Researcher: The target is an AMP-binding enzyme C-terminal domain-containing protein from Mycolicibacterium hodleri: MSPAEVENALLTCDGVAEVAVVGVPDPKTGERSIAFVTASGPTAPTLADITSHLAGIGMAKPKWPEELRVVDAFPRTASGKVQKYQLRDTLQSRD

The starting binder is a nanobody: QVQLVESGGGSVQPGESLRLSCQASGRISSILVMAWYRQAPGKQRELVARITIYGTTRYGDSAWGRFTISRDNTRNTVYLQMTSLNVEDTAVYYCNGKFRGSDDGYYGQNYWGRGTQVTVSS

Structure prediction before any mutation:
């Protein structure tokens, strides 16, 4: 799975401002992907919204993120780079 | 930097048609979305039409069934074909483009044109 391909596609989705896709190990498929987004307006996108968008542009279903997390802001370095490891860490802190 | 230049505006009578063009120039990165917005005096800017790099389109309520957005990738140009114009379509029409940012690959950068006036009067 190429995170950049999915990230580029989701950047064209209504209501999405920023996108970071992270992969985590999955016992069934080897890897599963989670999309983190910030909203561009007052209404946050849902998983159904983004998967409908990906279907509409013809992206194969195995590439679709399995989860969506809407956040207020992405963690960044002082130089402004998104720190995906911090996003991934939030997944481990639940249950 | 990307520059967006609109053209094709003008004065027409109700029921007539116009075709707006928006050409992108400058340092062009990946085009994500091109759109037309409009703003009439005293009103908020509203979406007219948008088209993604994948060809997916969306229309604002006021444009539904009357306006068509299209793009020419070889000329970095997007068009708005407007038909059955009425006085309520009088506004400044703005081109908006969302391009992938080269310094931060996780969001798109938006650019706006200066706008082109469309006036519909009997």
């Amino acid at each position: 799975m190429s995170p950049a391909e999915v990230e580029n596609a989701l950047l064209t989705c209504d209501g999405v401002a920023e996108v970071a896709v992270v992969g985590v190990p999955d016992p069934k498929t080897g890897e599963r992907s989670i999309a983190f987004v910030t909203a561009s307006g007052p209404t946050a996108p849902t998983l159904a919204d983004i998967t409908s968008h990906l279907a509409g542009i013809g992206m194969a279903k195995p590439k679709w993120p399995e989860e969506l997390r809407v956040v207020d802001a992405f963690p960044r370095t002082a130089s402004g780079k998104v720190q995906k490891y911090q996003l991934r860490d939030t997944l481990q802190s639940r249950d | 930097q990307v520059q967006l230049v609109e053209s094709g505006g003008g004065s027409v009578q109700p029921g007539e048609s116009l075709r707006l063009s928006c050409q992108a120039s400058g340092r062009i990165s990946s085009i994500l979305v091109m759109a037309w917005y409009r703003q009439a005096p005293g009103k908020q800017r509203e979406l007219v039409a948008r088209i993604t790099i994948y060809g997916t389109t969306r229309y604002g309520d006021s444009a539904w069934g009357r306006f068509t957005i299209s793009r020419d990738n070889t000329r970095n140009t997007v068009y708005l074909q407007m038909t059955s114009l009425n006085v309520e379509d009088t506004a400044v029409y703005y081109c908006n483009g969302k391009f992938r940012g080269s310094d931060d690959g996780y969001y798109g950068q938006n650019y706006w044109g200066r706008g082109t006036q469309v006036t519909v009067s009997s």

Where does it sit?

Modeller: Numbering each chain sequentially, it covers the target's helical N8, L11 and T12, reaching I57 on another helix, loop residue D14 and a strand around V19. Structures and binding changes here are computed, with no measurement to confirm them. Each variant is compared with the template, the best design so far.

Researcher: What about replacing the binder's V with I at position 33, T with L at 52 and Y with P at 106?

Modeller: V33 and T52 rest on target T12; Y106 contacts target E7, A20, V82 and K84 and hydrogen-bonds to V19, backbone to backbone. This variant is a better predicted binder and becomes the template. I33 and L52 stay on T12, perhaps covering its methyl group better. P106 keeps the backbone bond and meets target E18, F74 and V82. No single replacement can be credited.

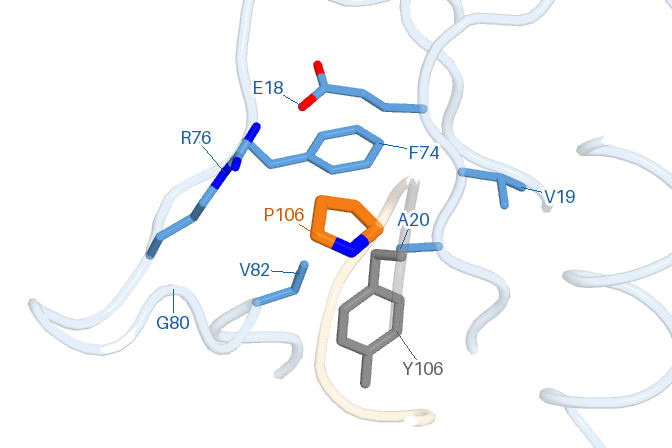
Y to P at 106 near target V19, F74 and V82, with old side chains gray, new ones orange and target residues blue. Here and below, any dashes link polar atoms that lie close in one sampled model; the text counts only contacts that most of the models share.

Researcher: D to G at 103 and G to D at 108, both in CDR3?

Modeller: D103 lies against target A4, and G108 grazes target L11. Predicted affinity decreases sharply. G103 has no stable partner, D108 meets target A17, and the backbone bond to target V19 disappears, suggesting a displaced loop.

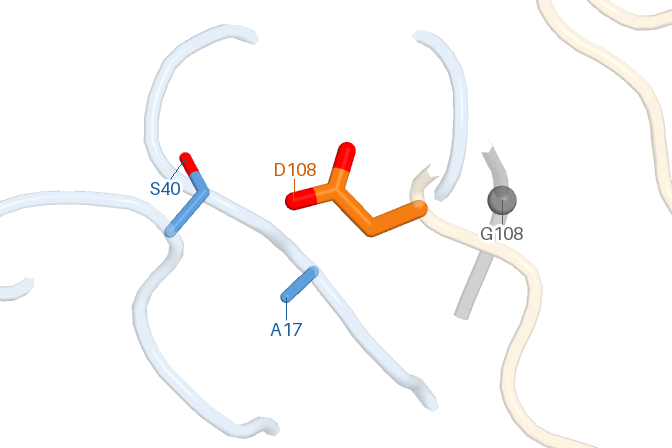
G to D at 108 near target A17, with the old binder overlaid on the new pose.

Researcher: K to I at 98, with P to Y at 106?

Modeller: K98 hydrogen-bonds to target L11's backbone; P106 holds target V19, E18, F74 and V82. Predicted binding is essentially unchanged, so the template stays. I98 makes no lasting contact, while Y106 regains its earlier partners and keeps the V19 bond. Either both replacements matter little or they offset each other.

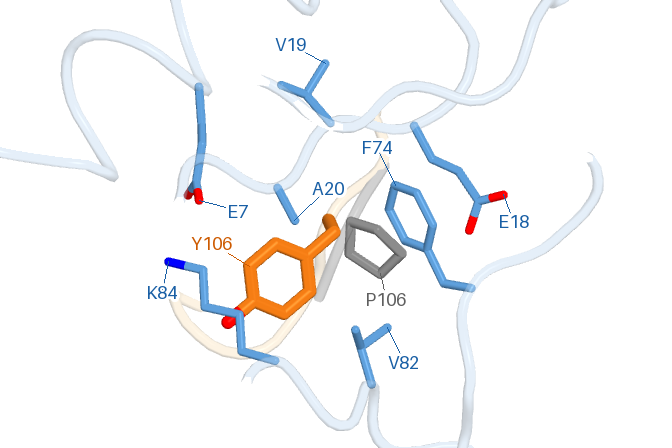
P to Y at 106 near target E7, V19, V82 and K84.

Researcher: Y to S at 54, Y to I at 107 and G to M at 108?

Modeller: Y54, in CDR2, bonds to target E5's backbone and lies against A9, I57 and M59. Y107 skims target L11, A17 and E18, and G108 skims L11. The variant is a far poorer predicted binder, with no reliable placement. Serine may leave the ring's hydrophobic patch uncovered, though the CDR3 replacements could also contribute.

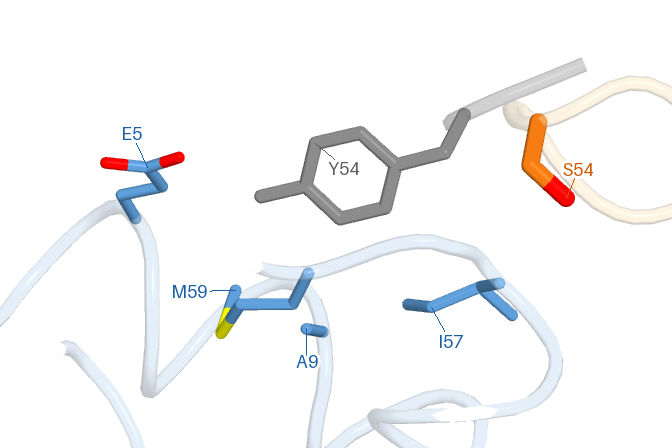
Y to S at 54 near target E5, A9, I57 and M59.

Researcher: I to H at 33, Y to F at 54 and R to L at 100?

Modeller: I33 covers target T12, and Y54 bonds to target E5. R100 forms a salt bridge with target E7, hydrogen-bonds to N8 and leans on L11. This is expected to hurt badly, and the complex is uncertain. Losing both the hydroxyl and the positive charge plausibly removes several polar links.

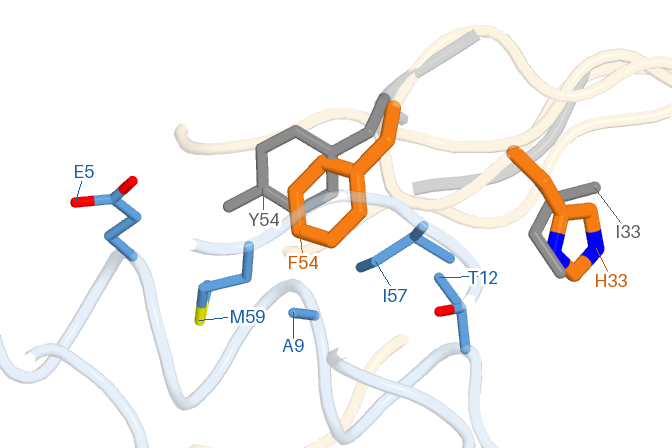
Y to F at 54 and I to H at 33, overlaid on the template's pose near target A9, T12 and I57.

Researcher: S to N at 30 and Y to H at 107?

Modeller: S30, in CDR1, hydrogen-bonds to target N8; Y107 lightly touches target L11, A17 and E18. Predicted affinity increases, making this the template. Both new residues make only faint contact. Binder R58 gains a salt bridge with target D14, and Y54's bond moves from target E5 to A9's backbone, so the benefit may be indirect.

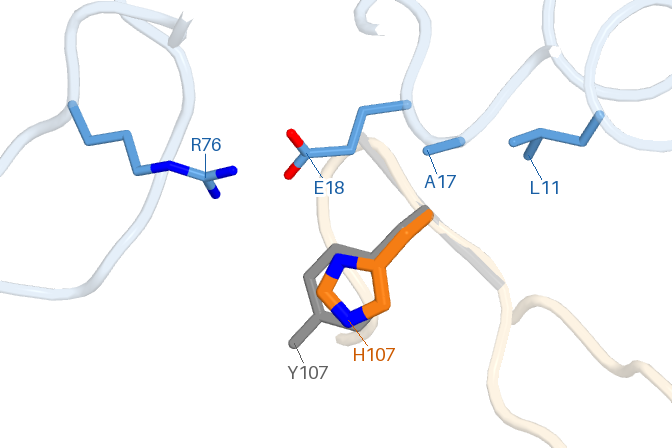
Y to H at 107 near target L11, A17 and E18.

Researcher: Y to L at 54 and G to V at 108?

Modeller: Y54 engages target A9 and I57, while G108 brushes target L11. The pair is predicted to diminish binding greatly. L54 contacts target I57 and M59 but has no hydroxyl for A9. V108 presses on L11, and binder K98 and R58 lose their polar links. Extra hydrophobic contact apparently cannot compensate.

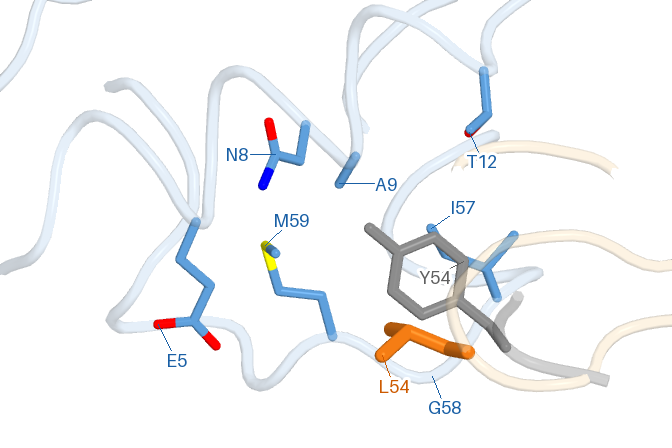
Y to L at 54 near target A9, I57 and M59.

Researcher: N to H at 30, K to Y at 98 and G to V at 108?

Modeller: N30 grazes target N8, K98 bonds to target L11, and G108 sits just beside L11. Predicted affinity decreases steeply, leaving no dependable binding arrangement. Two bulkier residues may crowd L11.

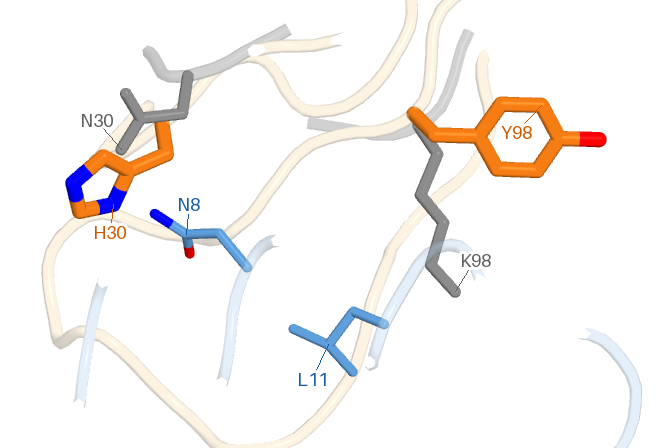
N to H at 30 and K to Y at 98 near target N8 and L11.

Researcher: K to V at 98 and P to R at 106?

Modeller: K98 holds target L11's backbone; P106 bonds to target V19 and contacts E18, F74, R76 and V82. The result is a much poorer predicted binder, with an unresolved position. Since an earlier variant tolerates losing K98, I suspect arginine, whose charge could repel target R76 and K84.

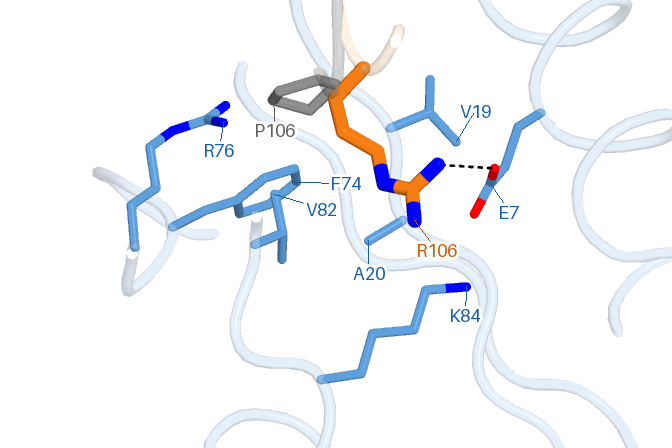
P to R at 106 near target R76, V82 and K84.

Researcher: D to E at 104 and H to Q at 107?

Modeller: D104 has no consistent partner, and H107 skims target L11, A17 and E18. These replacements are predicted to boost binding and are carried forward. E104 just reaches target A4, Q107 keeps the same light contacts, and binder R100 settles against target E7. Such small shifts do not clearly explain the gain.

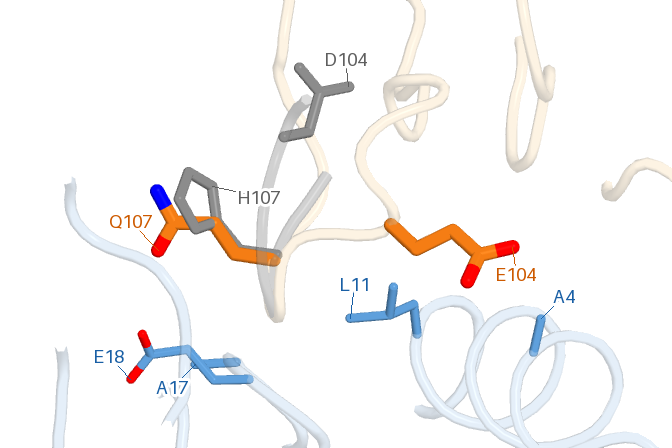
H to Q at 107 and D to E at 104 near target A4, L11, A17 and E18.

Researcher: P to Y at 106 and Q to R at 107?

Modeller: P106 engages target V19, F74 and V82; Q107 is marginally in contact with target L11, A17 and E18. This is expected to hurt. Y106 keeps the V19 bond and spreads onto target E7, A20 and K84, and R107 forms a salt bridge with target E18. However, binder R100 stops lying against E7, and an exposed salt bridge may add little because water competes for both charges.

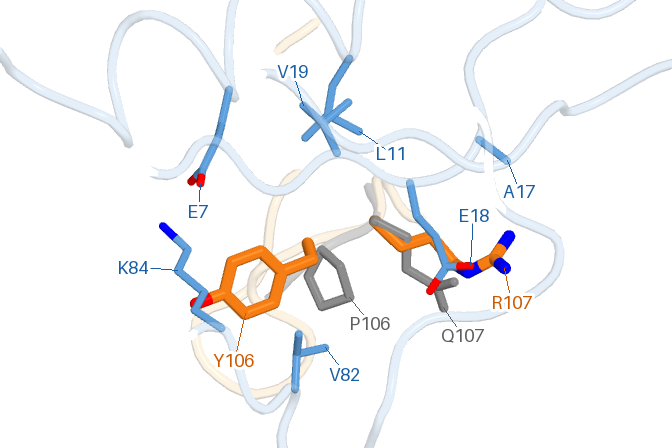
P to Y at 106 and Q to R at 107 near target E7, E18 and V82.

Researcher: N to E at 30, L to I at 32 and L to F at 52?

Modeller: N30 brushes target N8, L32 rests on N8 and L11, and L52 on T12. A large decrease in predicted affinity follows. E30 settles on N8, I32 adds T12 and F52 adds target I57, but binder R50 loses target D14 and Y54 leaves A9 for E5. The reshaped packing may push CDR2 out of position.

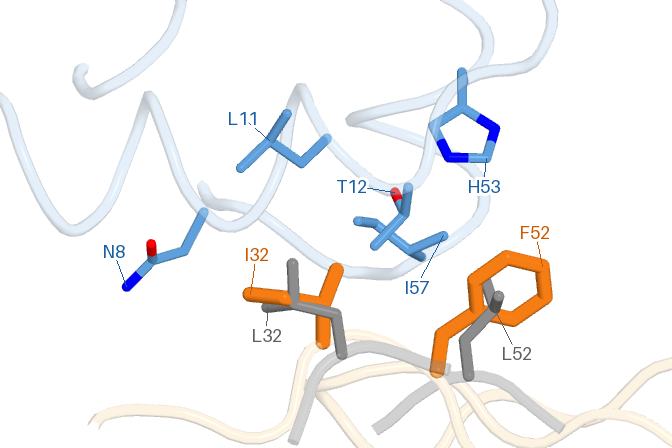
L to I at 32 and L to F at 52 near target L11, T12 and I57.

Researcher: L to P at 52, R to Q at 100 and P to Y at 106?

Modeller: L52 covers target T12, R100 grips target E7, N8 and L11, and P106 meets target V19, F74 and V82. The combination is predicted to diminish binding severely, and no trustworthy complex emerges. Glutamine cannot form the salt bridge, and proline may distort CDR2.

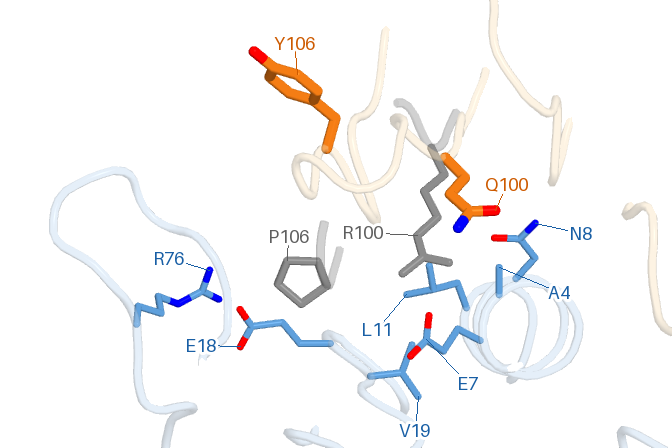
P to Y at 106 and R to Q at 100, overlaid on the template's pose near target E7, N8 and V19.

Researcher: R to Y at 50 and R to L at 58?

Modeller: Both arginines form salt bridges with target D14. This variant is a far poorer predicted binder, without a credible placement. D14 probably needs a positive partner, though which arginine matters more is unknown.

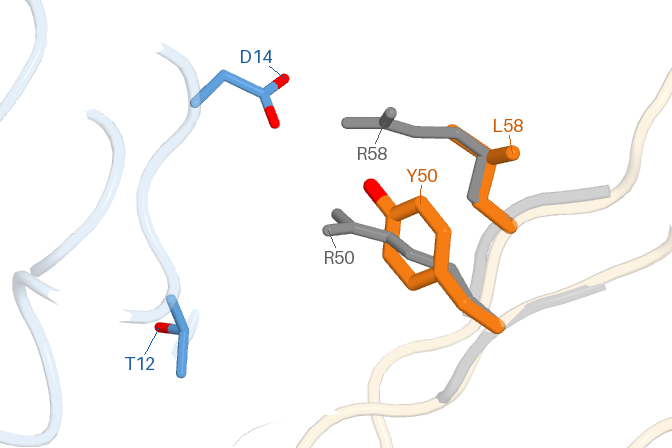
R to Y at 50 and R to L at 58, overlaid on the template's pose near target D14.

Researcher: L to F at 32 and Y to R at 54?

Modeller: L32 sits on target N8 and L11, and Y54 on target A9 and I57. Predicted affinity decreases markedly, and the binder's orientation is unclear. Phenylalanine may be too bulky against the helix, while arginine brings charge to a hydrophobic patch.

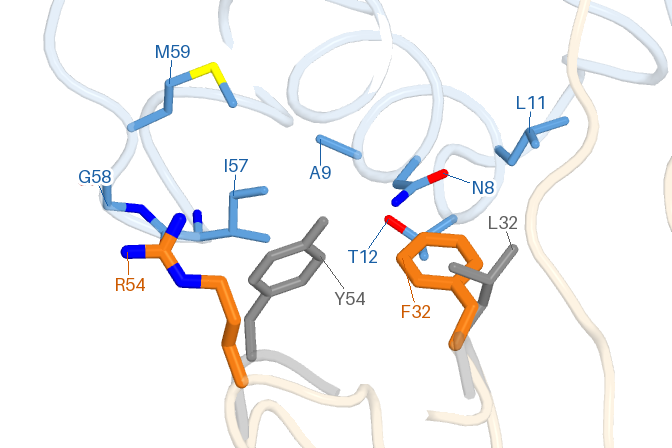
L to F at 32 and Y to R at 54, overlaid on the template's pose near target A9, L11 and I57.

Researcher: L to Y at 32, T to Q at 56 and E to Y at 104?

Modeller: L32 contacts target N8 and L11; T56 grazes target G56 and I57, and E104 grazes target A4. These are expected to hurt considerably, with no convincing complex. Another ring at 32 fits the crowding idea, without isolating it.

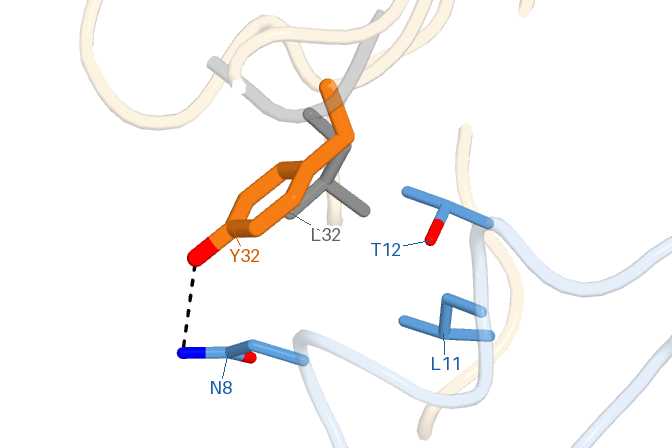
L to Y at 32 near target N8, L11 and T12.

Researcher: I to V at 33, Y to N at 54 and P to Y at 106?

Modeller: I33 touches target T12, Y54 holds target A9 and I57, and P106 holds target V19, F74 and V82. The variant is a much poorer predicted binder whose placement is doubtful. V33 and Y106 both occur in the starting design, so losing the ring at 54 is the likeliest cause.

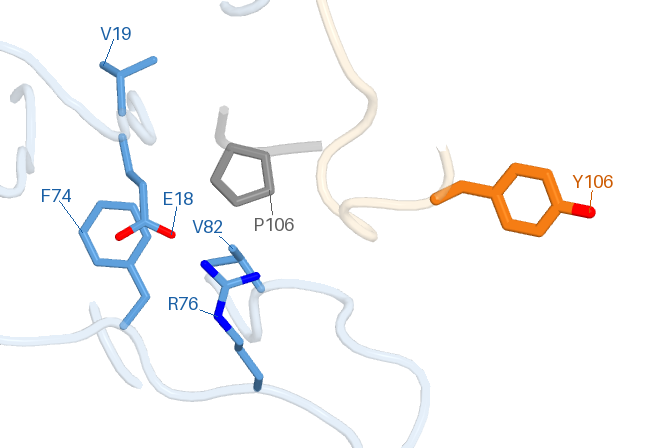
P to Y at 106, overlaid on the template's pose near target V19, F74 and V82.

Researcher: I to S at 33 and P to R at 106?

Modeller: I33 lies on target T12, and P106 against target V19, F74 and V82. Predicted affinity decreases heavily, and the geometry is unsettled. Serine may leave T12 poorly covered, while arginine again approaches positive target residues.

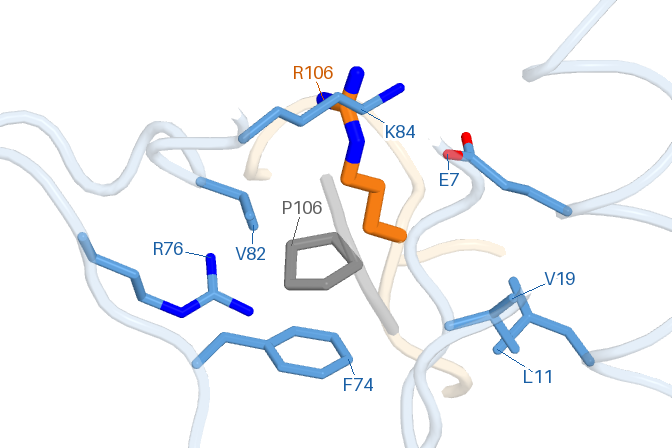
P to R at 106 near target R76, V82 and K84.

Researcher: Which design is best overall?

Modeller: The template carrying N30, I33, L52, E104, P106 and Q107, a far better predicted binder than the start, with a confidently modelled interface: QVQLVESGGGSVQPGESLRLSCQASGRISNILIMAWYRQAPGKQRELVARILIYGTTRYGDSAWGRFTISRDNTRNTVYLQMTSLNVEDTAVYYCNGKFRGSDEGPQGQNYWGRGTQVTVSS

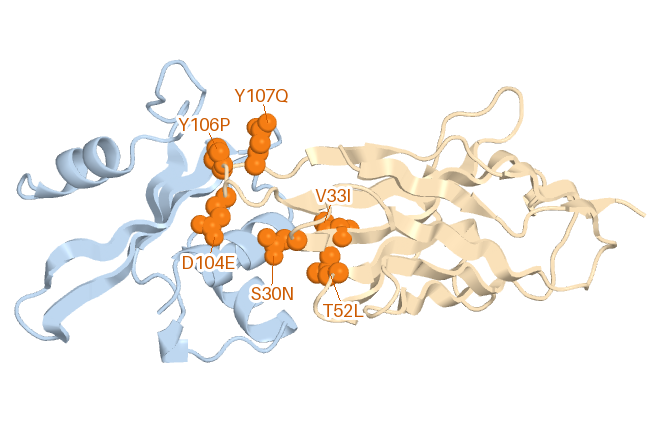
The final complex, with the target pale blue, the binder pale orange and side chains differing from the start as orange spheres.

Researcher: What does this target want from a binder?

Modeller: The predictions favor aliphatic side chains at binder positions 32, 33 and 52 over target N8, L11 and T12, and tyrosine at 54, offering a ring and hydroxyl to target A9 and I57. They favor arginines at 50 and 58 for target D14, and at 100 for target E7 and N8. Position 106 should keep its backbone bond to target V19, with proline fitting against F74 and V82. K98's bond to target L11 appears more negotiable.

They disfavor rings at 32, arginine at 106, losing those three arginines, and replacing Y54 or G108. Because every variant combines replacements, these preferences remain inferences.